# Designing a minibinder against an EthD family reductase

The target is an EthD family reductase from Pseudomonadota.

Target sequence: MAEQAQPADDAEAVVYVIYQGTPADRFDRGYYLERHLPLVMHAWGRHGLERLTAFFPALEAPGTVAVCECRFRDEASIERSFNSPECEAVMADITRYTDLRSIQLRARPLR

Starting minibinder: GYSEAQKQELAQLFENFEEEYQNGSEDGTMSKKQILHLAIIELAVFAAEAKDGLSSIFEFVFDPDADEEELMRYIREFRREVQ

In silico complex, binder last:
């Protein structure tokens, strides 16, 4: 091994799941918060997902409709979650709250 | 550089950010830090679209744990570089 256990031990890997659209597009915030996010935590907690925090713009304008900050133990946990058998249930649930596609932004800090 | 249409889109993005930052935390829907994160996320999406088109997954140089002053400085520097 060229490295110790983790190169940035206390630095979580952070992914923002972003939904782009307009105020007219369906996005059921209640379902997302009360049903979808708990499903995701149940599905991916064993794979290194540590925390989900959703937030929504107050200003009604085209662009960002919803954001979820996903904090994973490390970068490998991201891949493990998305390649897990549980991923199919997570993806299948999306149509219950939106028809929008998500975009995933991986935040990479300087240094 | 960005086209005139892209610069107009950025101007609108900064106007929306200013309004959210002045009022958003008082409404209780987002914290000040979340508003700053949203602005940076929207800048990241804009930059990705301007460069290579938007893919379903992309990376952006951004420290989610930076304090509010550092996040605000990042946004202001981005604004100046577009000019």
């Amino acid at each position: 091994m060229a490295e110790q256990a983790q190169p940035a031990d206390d630095a979580e890997a952070v992914v923002y799941v972003i939904y782009q659209g307009t105020p007219a597009d369906r996005f059921d915030r209640g379902y997302y918060l009360e049903r979808h996010l708990p499903l995701v935590m149940h599905a991916w907690g064993r794979h290194g997902l540590e925390r989900l925090t959703a937030f929504f713009p107050a200003l009604e304008a085209p662009g960002t409709v919803a954001v979820c900050e996903c904090r994973f133990r490390d970068e490998a946990s991201i891949e493990r979650s998305f390649n897990s058998p549980e991923c199919e249930a997570v993806m299948a649930d999306i149509t219950r709250y939106t028809d929008l596609r998500s975009i995933q932004l991986r935040a990479r800090p300087l240094r | 550089g960005y086209s005139e249409a892209q610069k107009q889109e950025l101007a609108q993005l900064f106007e929306n950010f200013e309004e959210e930052y002045q009022n958003g935390s008082e409404d209780g829907t987002m914290s000040k830090k979340q508003i700053l994160h949203l602005a940076i996320i929207e800048l990241a999406v804009f930059a990705a679209e301007a460069k290579d088109g938007l893919s379903s997954i992309f990376e952006f140089v951004f420290d989610p744990d930076a304090d509010e002053e550092e996040l605000m400085r990042y946004i202001r520097e981005f604004r100046r570089e577009v000019q």

Every structure here is a computer model, and every binding outcome is predicted from those models rather than measured.

## Q34Y

What happens when Gln34, in the binder's second helix, becomes an aromatic tyrosine? Computed binding goes down sharply. The glutamine rests against the target's Phe55, whereas the tyrosine design cannot be placed reliably on the target. A rigid ring may be harder to accommodate than a flexible amide, but this model cannot show why. The starting design remains the incumbent.

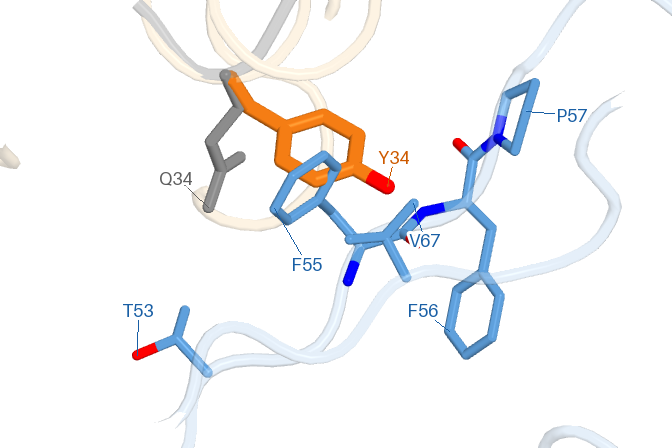
Q34Y laid onto the earlier design's pose near target Thr53, Phe55, Phe56, Pro57 and Val67, with the old side chain gray, the new one orange and target residues blue. Each close-up shows one of several predicted models, with close polar atoms joined by dashes; only those that persist from model to model count as bonds in the text.

## M30R

Can the binder's loop residue Met30 give way to arginine? M30R is expected to reduce affinity greatly and is dropped. Methionine lies across the target's Phe55, Phe56 and Pro57, and with arginine no dependable binding arrangement emerges. A plausible reading is that this nonpolar patch offers a charged group little in return for shedding its water.

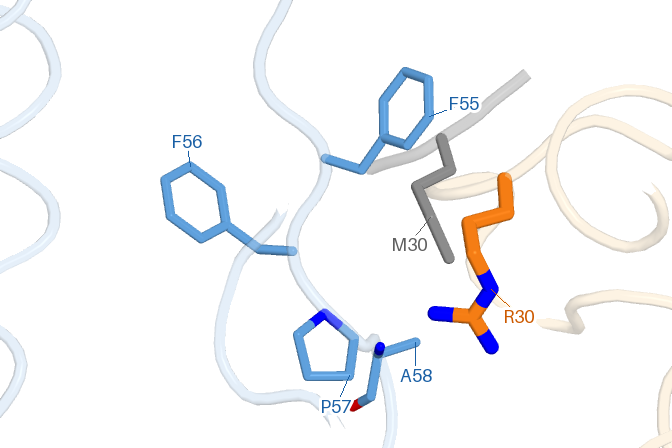
M30R beside target Phe55, Phe56, Pro57 and Ala58.

## E59D

Does it matter if Glu59, in the binder's strand, is shortened to aspartate? The design outperforms the incumbent in silico and takes its place. Glutamate touches the target's Arg106 and forms a salt bridge with Arg108, but also sits close to the target's negatively charged Glu75. Aspartate keeps the Arg108 bridge without that close approach, and the binder's Pro64 gains contact with target Tyr16. The shorter acid probably preserves the attraction while easing the repulsion.

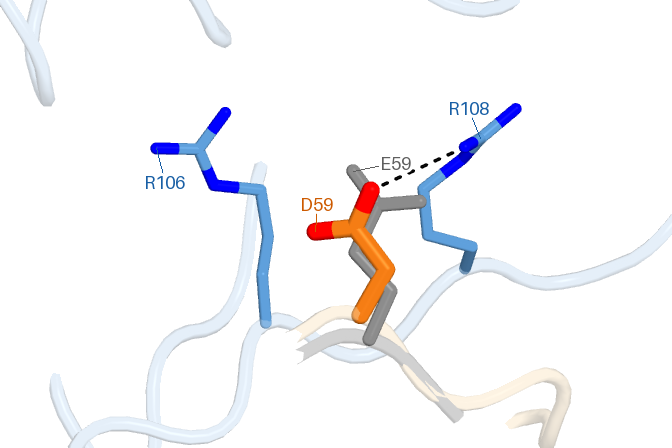
E59D with target Arg106 and Arg108.

## Q34M

How does methionine, flexible but nonpolar, fare in place of the binder's Gln34? Q34M is far inferior by the score, so the incumbent stays. As with tyrosine, the contact with target Phe55 gives way to a complex too uncertain to interpret. Ring bulk cannot explain both results, which hints that glutamine's polar amide matters.

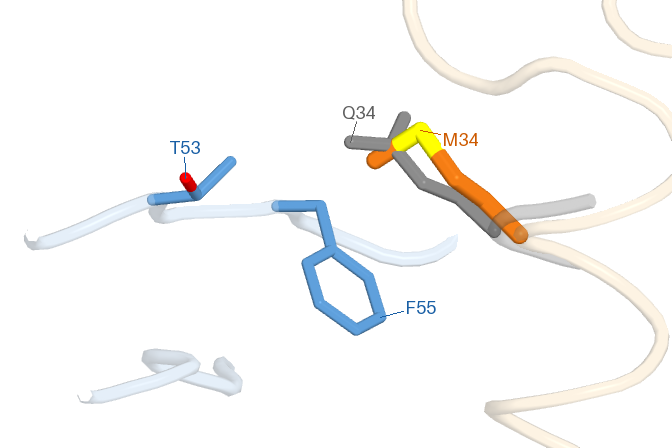
Q34M near target Thr53 and Phe55.

## E42P

What does proline do at Glu42, within the binder's second helix? Computed binding falls steeply, and the change is discarded. The glutamate hydrogen-bonds to both the side chain and backbone of target Thr64, while the proline design finds no convincing placement. Proline cannot make those bonds and also lacks the backbone NH that a helix relies on, so either loss could be responsible.

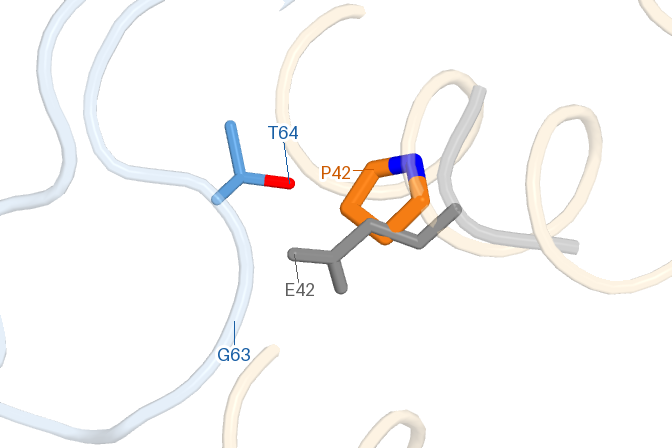
E42P next to target Gly63 and Thr64.

## D65Y

Is tyrosine a match for Asp65, in the loop after the binder's strand? D65Y underperforms badly in silico and is not kept. Aspartate forms a salt bridge with the target's Arg71. Tyrosine instead hydrogen-bonds to target Glu12 and leans against Val14, which apparently does not make up for the lost charge pair.

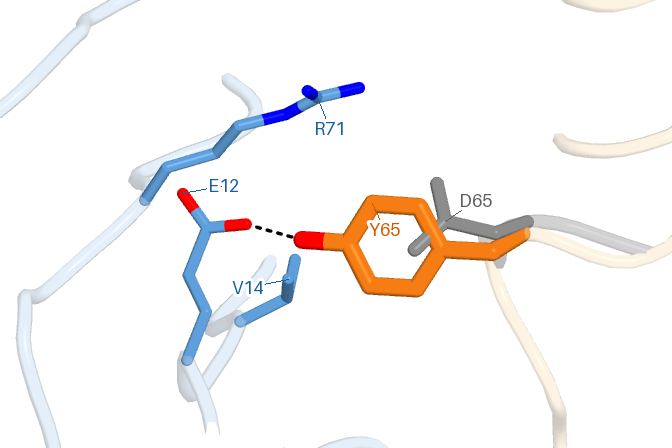
D65Y among target Glu12, Val14 and Arg71.

## F62W

What follows from enlarging the binder's loop residue Phe62 to tryptophan? The change is expected to reduce affinity, leaving the incumbent in place. Phenylalanine touches target Tyr16 and Ala107, and its backbone hydrogen-bonds to that of Arg108. Tryptophan keeps the side-chain contacts and reaches target Leu105, but the backbone bond disappears, as does the contact between binder Pro64 and target Tyr16. The larger ring may fit only by displacing its own backbone.

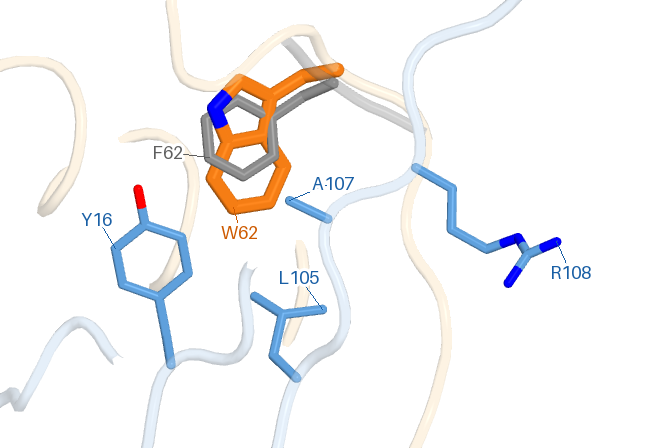
F62W with target Tyr16, Leu105, Ala107 and Arg108.

## V61Y

How does the binder's strand respond when Val61 becomes tyrosine? Computed binding goes down, and valine stays. Valine touches target Leu110, and tyrosine adds Arg108. Nearby, binder Ile57 gains target Phe82, while binder Asp59 and Phe60 engage target Arg106. However, binder Ser56 loses its backbone hydrogen bond to target Gln104, and binder Pro64 leaves target Tyr16. These mixed shifts do not clearly explain the decline.

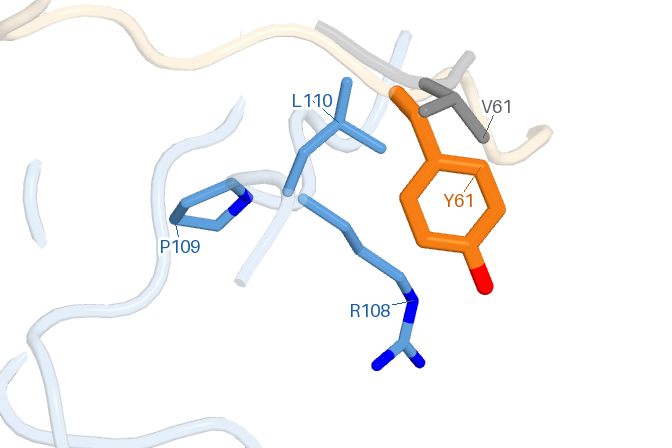
V61Y alongside target Arg108, Pro109 and Leu110.

## P64D

What if the binder's loop residue Pro64 becomes aspartate? This design is much inferior by the score and is set aside. Proline nestles against target Val14, Tyr16 and Ala107. Aspartate trades these for a salt bridge with target Arg71, and the binder shifts position. Binder His37, Leu54 and Ser56 lose their links to target Tyr16, Ile103 and Gln104, respectively. Proline's nonpolar ring and rigidity probably help seat this loop in a way that a new charge pair cannot.

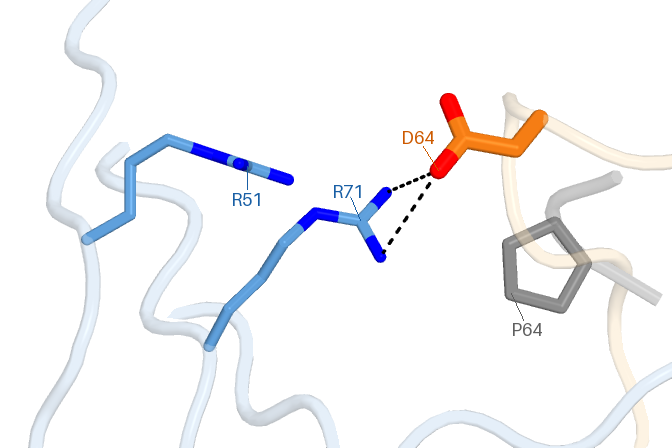
P64D near target Arg51 and Arg71, with the old binder laid onto the new pose.

## F58T

What comes of replacing Phe58, in the binder's strand, with the smaller threonine? Computed binding goes up, and the design carrying E59D+F58T becomes the incumbent. Phenylalanine touches target Ile103 and Leu105 and pairs through its backbone with Gln104 and Arg106. Threonine keeps all of this except the Ile103 contact.

Binder Val45 now reaches target Ile103 and Leu105, and binder Ile57 meets target Phe82. Removing the ring may let the second helix settle closer, and threonine's branched shape suits a strand. The gain comes despite losing the bond from binder Ser56 to target Gln104 and the contact from binder Pro64 to target Tyr16, so neither seems essential.

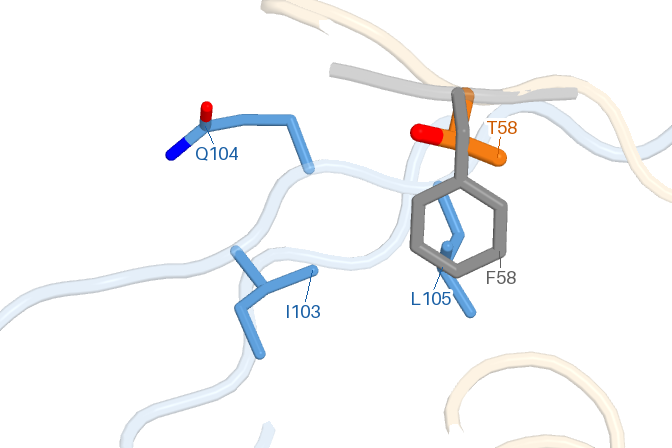
F58T against target Ile103, Gln104 and Leu105.

## I57L

Does moving a side-chain branch matter at Ile57, just before the binder's strand? Computed binding is essentially unchanged, so isoleucine is retained. It touches target Phe82 and Arg106, whereas leucine keeps Arg106 and exchanges Phe82 for Val15 and Gln104. The site seems to accept either nonpolar shape.

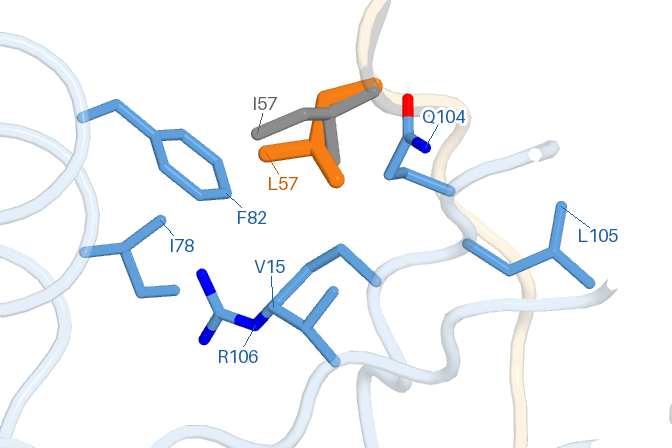
I57L among target Val15, Ile78, Phe82, Gln104, Leu105 and Arg106.

## V45A

What is the effect of trimming Val45, in the binder's second helix, to alanine? V45A is expected to reduce affinity substantially and is not adopted. Valine sits against target Ile103 and Leu105, but alanine only grazes them and Gln20. The hydrogen bond from binder His37 to target Tyr16 also disappears. Alanine probably leaves a gap over this hydrophobic surface, especially with the binder's Phe58 ring already gone.

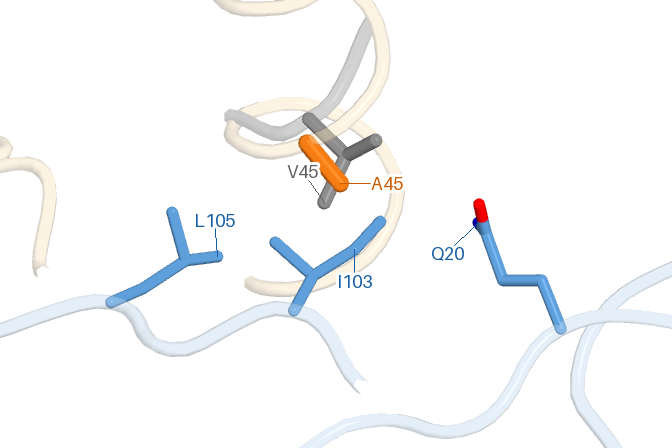
V45A facing target Gln20, Ile103 and Leu105.

## I41V

And if Ile41, a turn earlier in the same binder helix, shrinks to valine? The design performs about as well as the incumbent in silico and does not replace it. Both side chains touch target Tyr16 and Ile18, and valine adds Leu105. Elsewhere, binder Glu20 loses target Leu59, and binder Met30 loses target Pro57. A slightly smaller branched residue appears sufficient to cover this patch.

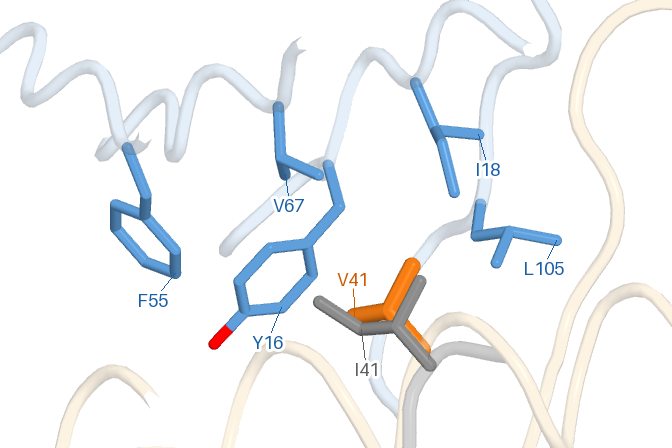
I41V with target Tyr16, Ile18, Phe55, Val67 and Leu105.

## Q34Y with E59D+F58T

How does tyrosine at the binder's position 34 fare in the present incumbent? It is inferior by the score, so Gln34 stays. This time the complex is interpretable: tyrosine keeps glutamine's contact with target Phe55, adds Thr53 and hydrogen-bonds to Glu69. The ring can therefore be accommodated, and these contacts do not explain why it does worse.

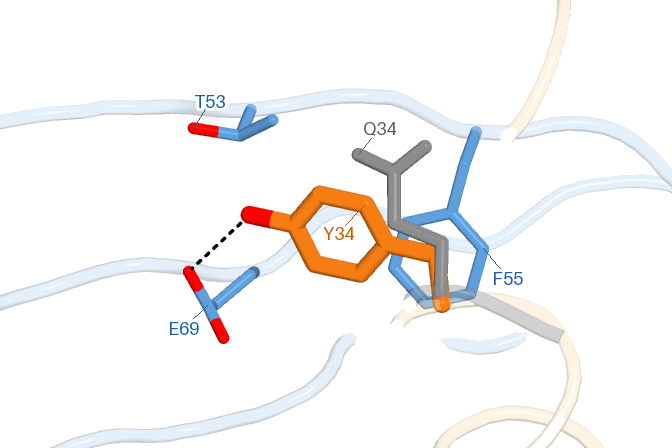
Q34Y beside target Thr53, Phe55 and Glu69.

## E49K

What does a charge reversal do at Glu49, in the binder's second helix? Predicted affinity holds about level, and the incumbent is unchanged. Glutamate's salt bridge with target Arg101 is replaced by a hydrogen bond from lysine to target Gln20, while binder His37 loses its bond to target Tyr16. Either the new bond compensates, or the lost ones contribute little.

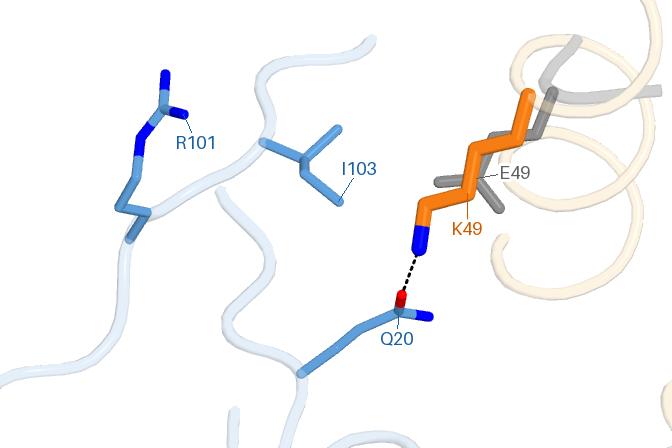
E49K near target Gln20, Arg101 and Ile103.

## L54W

What happens when the binder's loop residue Leu54 grows into tryptophan? The two designs are roughly equal by the score, so leucine remains. Each side chain touches target Ile103. With tryptophan, binder Val45 loses target Ile103 and Leu105, and binder Asp59 loses its salt bridge to target Arg106. The large ring may offset those losses, although the contacts do not establish this.

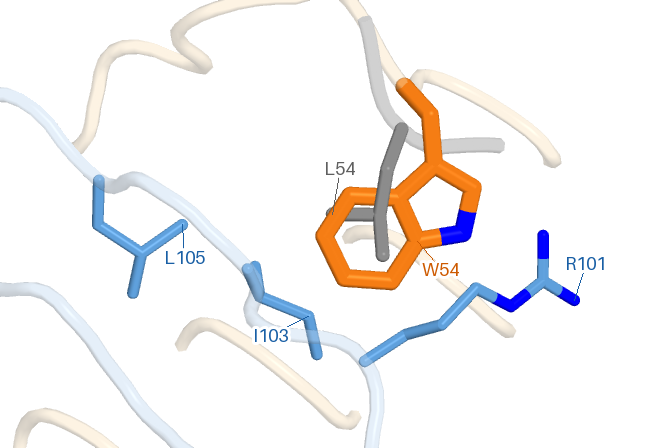
L54W with target Arg101, Ile103 and Leu105.

## The resulting design

The best design carries E59D+F58T. It far outperforms the starting minibinder in silico, and its interface is modelled with confidence.

Final sequence: GYSEAQKQELAQLFENFEEEYQNGSEDGTMSKKQILHLAIIELAVFAAEAKDGLSSITDFVFDPDADEEELMRYIREFRREVQ

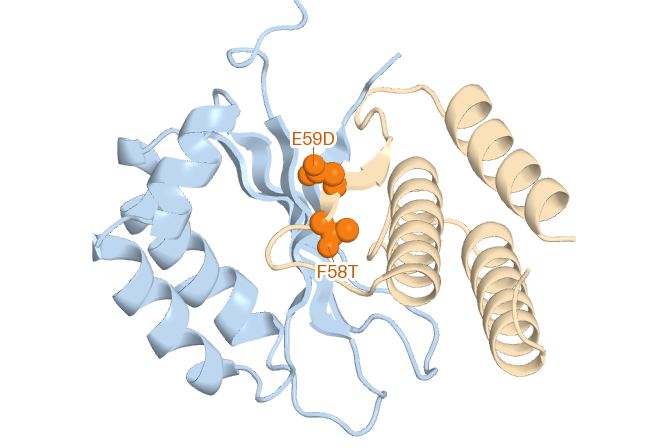
The whole final complex, with the target pale blue, the binder pale orange and the side chains that differ from the start as orange spheres.

## What this target wants from a binder

The predictions favor a binder whose strand and following loop pair with the target's backbone at Gln104, Arg106 and Arg108, through binder positions 58, 60 and 62. Along this stretch they prefer threonine to phenylalanine at 58, and a short acid at 59 that reaches the target's arginines while avoiding its Glu75. Val61 and Phe62 do better than the larger aromatics tried.

Beyond the strand, the models favor binder Pro64 against target Val14 and Ala107, and binder Asp65 paired with target Arg71. In the second helix, they favor branched nonpolar side chains: isoleucine or valine at 41 over target Tyr16 and Ile18, and valine at 45 over target Ile103 and Leu105. Binder Met30 and Gln34 are preferred at the target's Phe55 patch, as is binder Glu42 at target Thr64. The binder's first helix also touches the target's Pro57 to Leu59 loop, but its preferences are untested.

Binder positions 49, 54 and 57 tolerate the alternatives tried, with no predicted gain. The predictions argue against arginine at 30, tyrosine or methionine at 34, proline at 42, alanine at 45, aspartate at 64 and tyrosine at 65. Extra contacts alone are a poor guide here, since the models tend to prefer compact side chains that preserve backbone pairing and keep the nonpolar patches covered.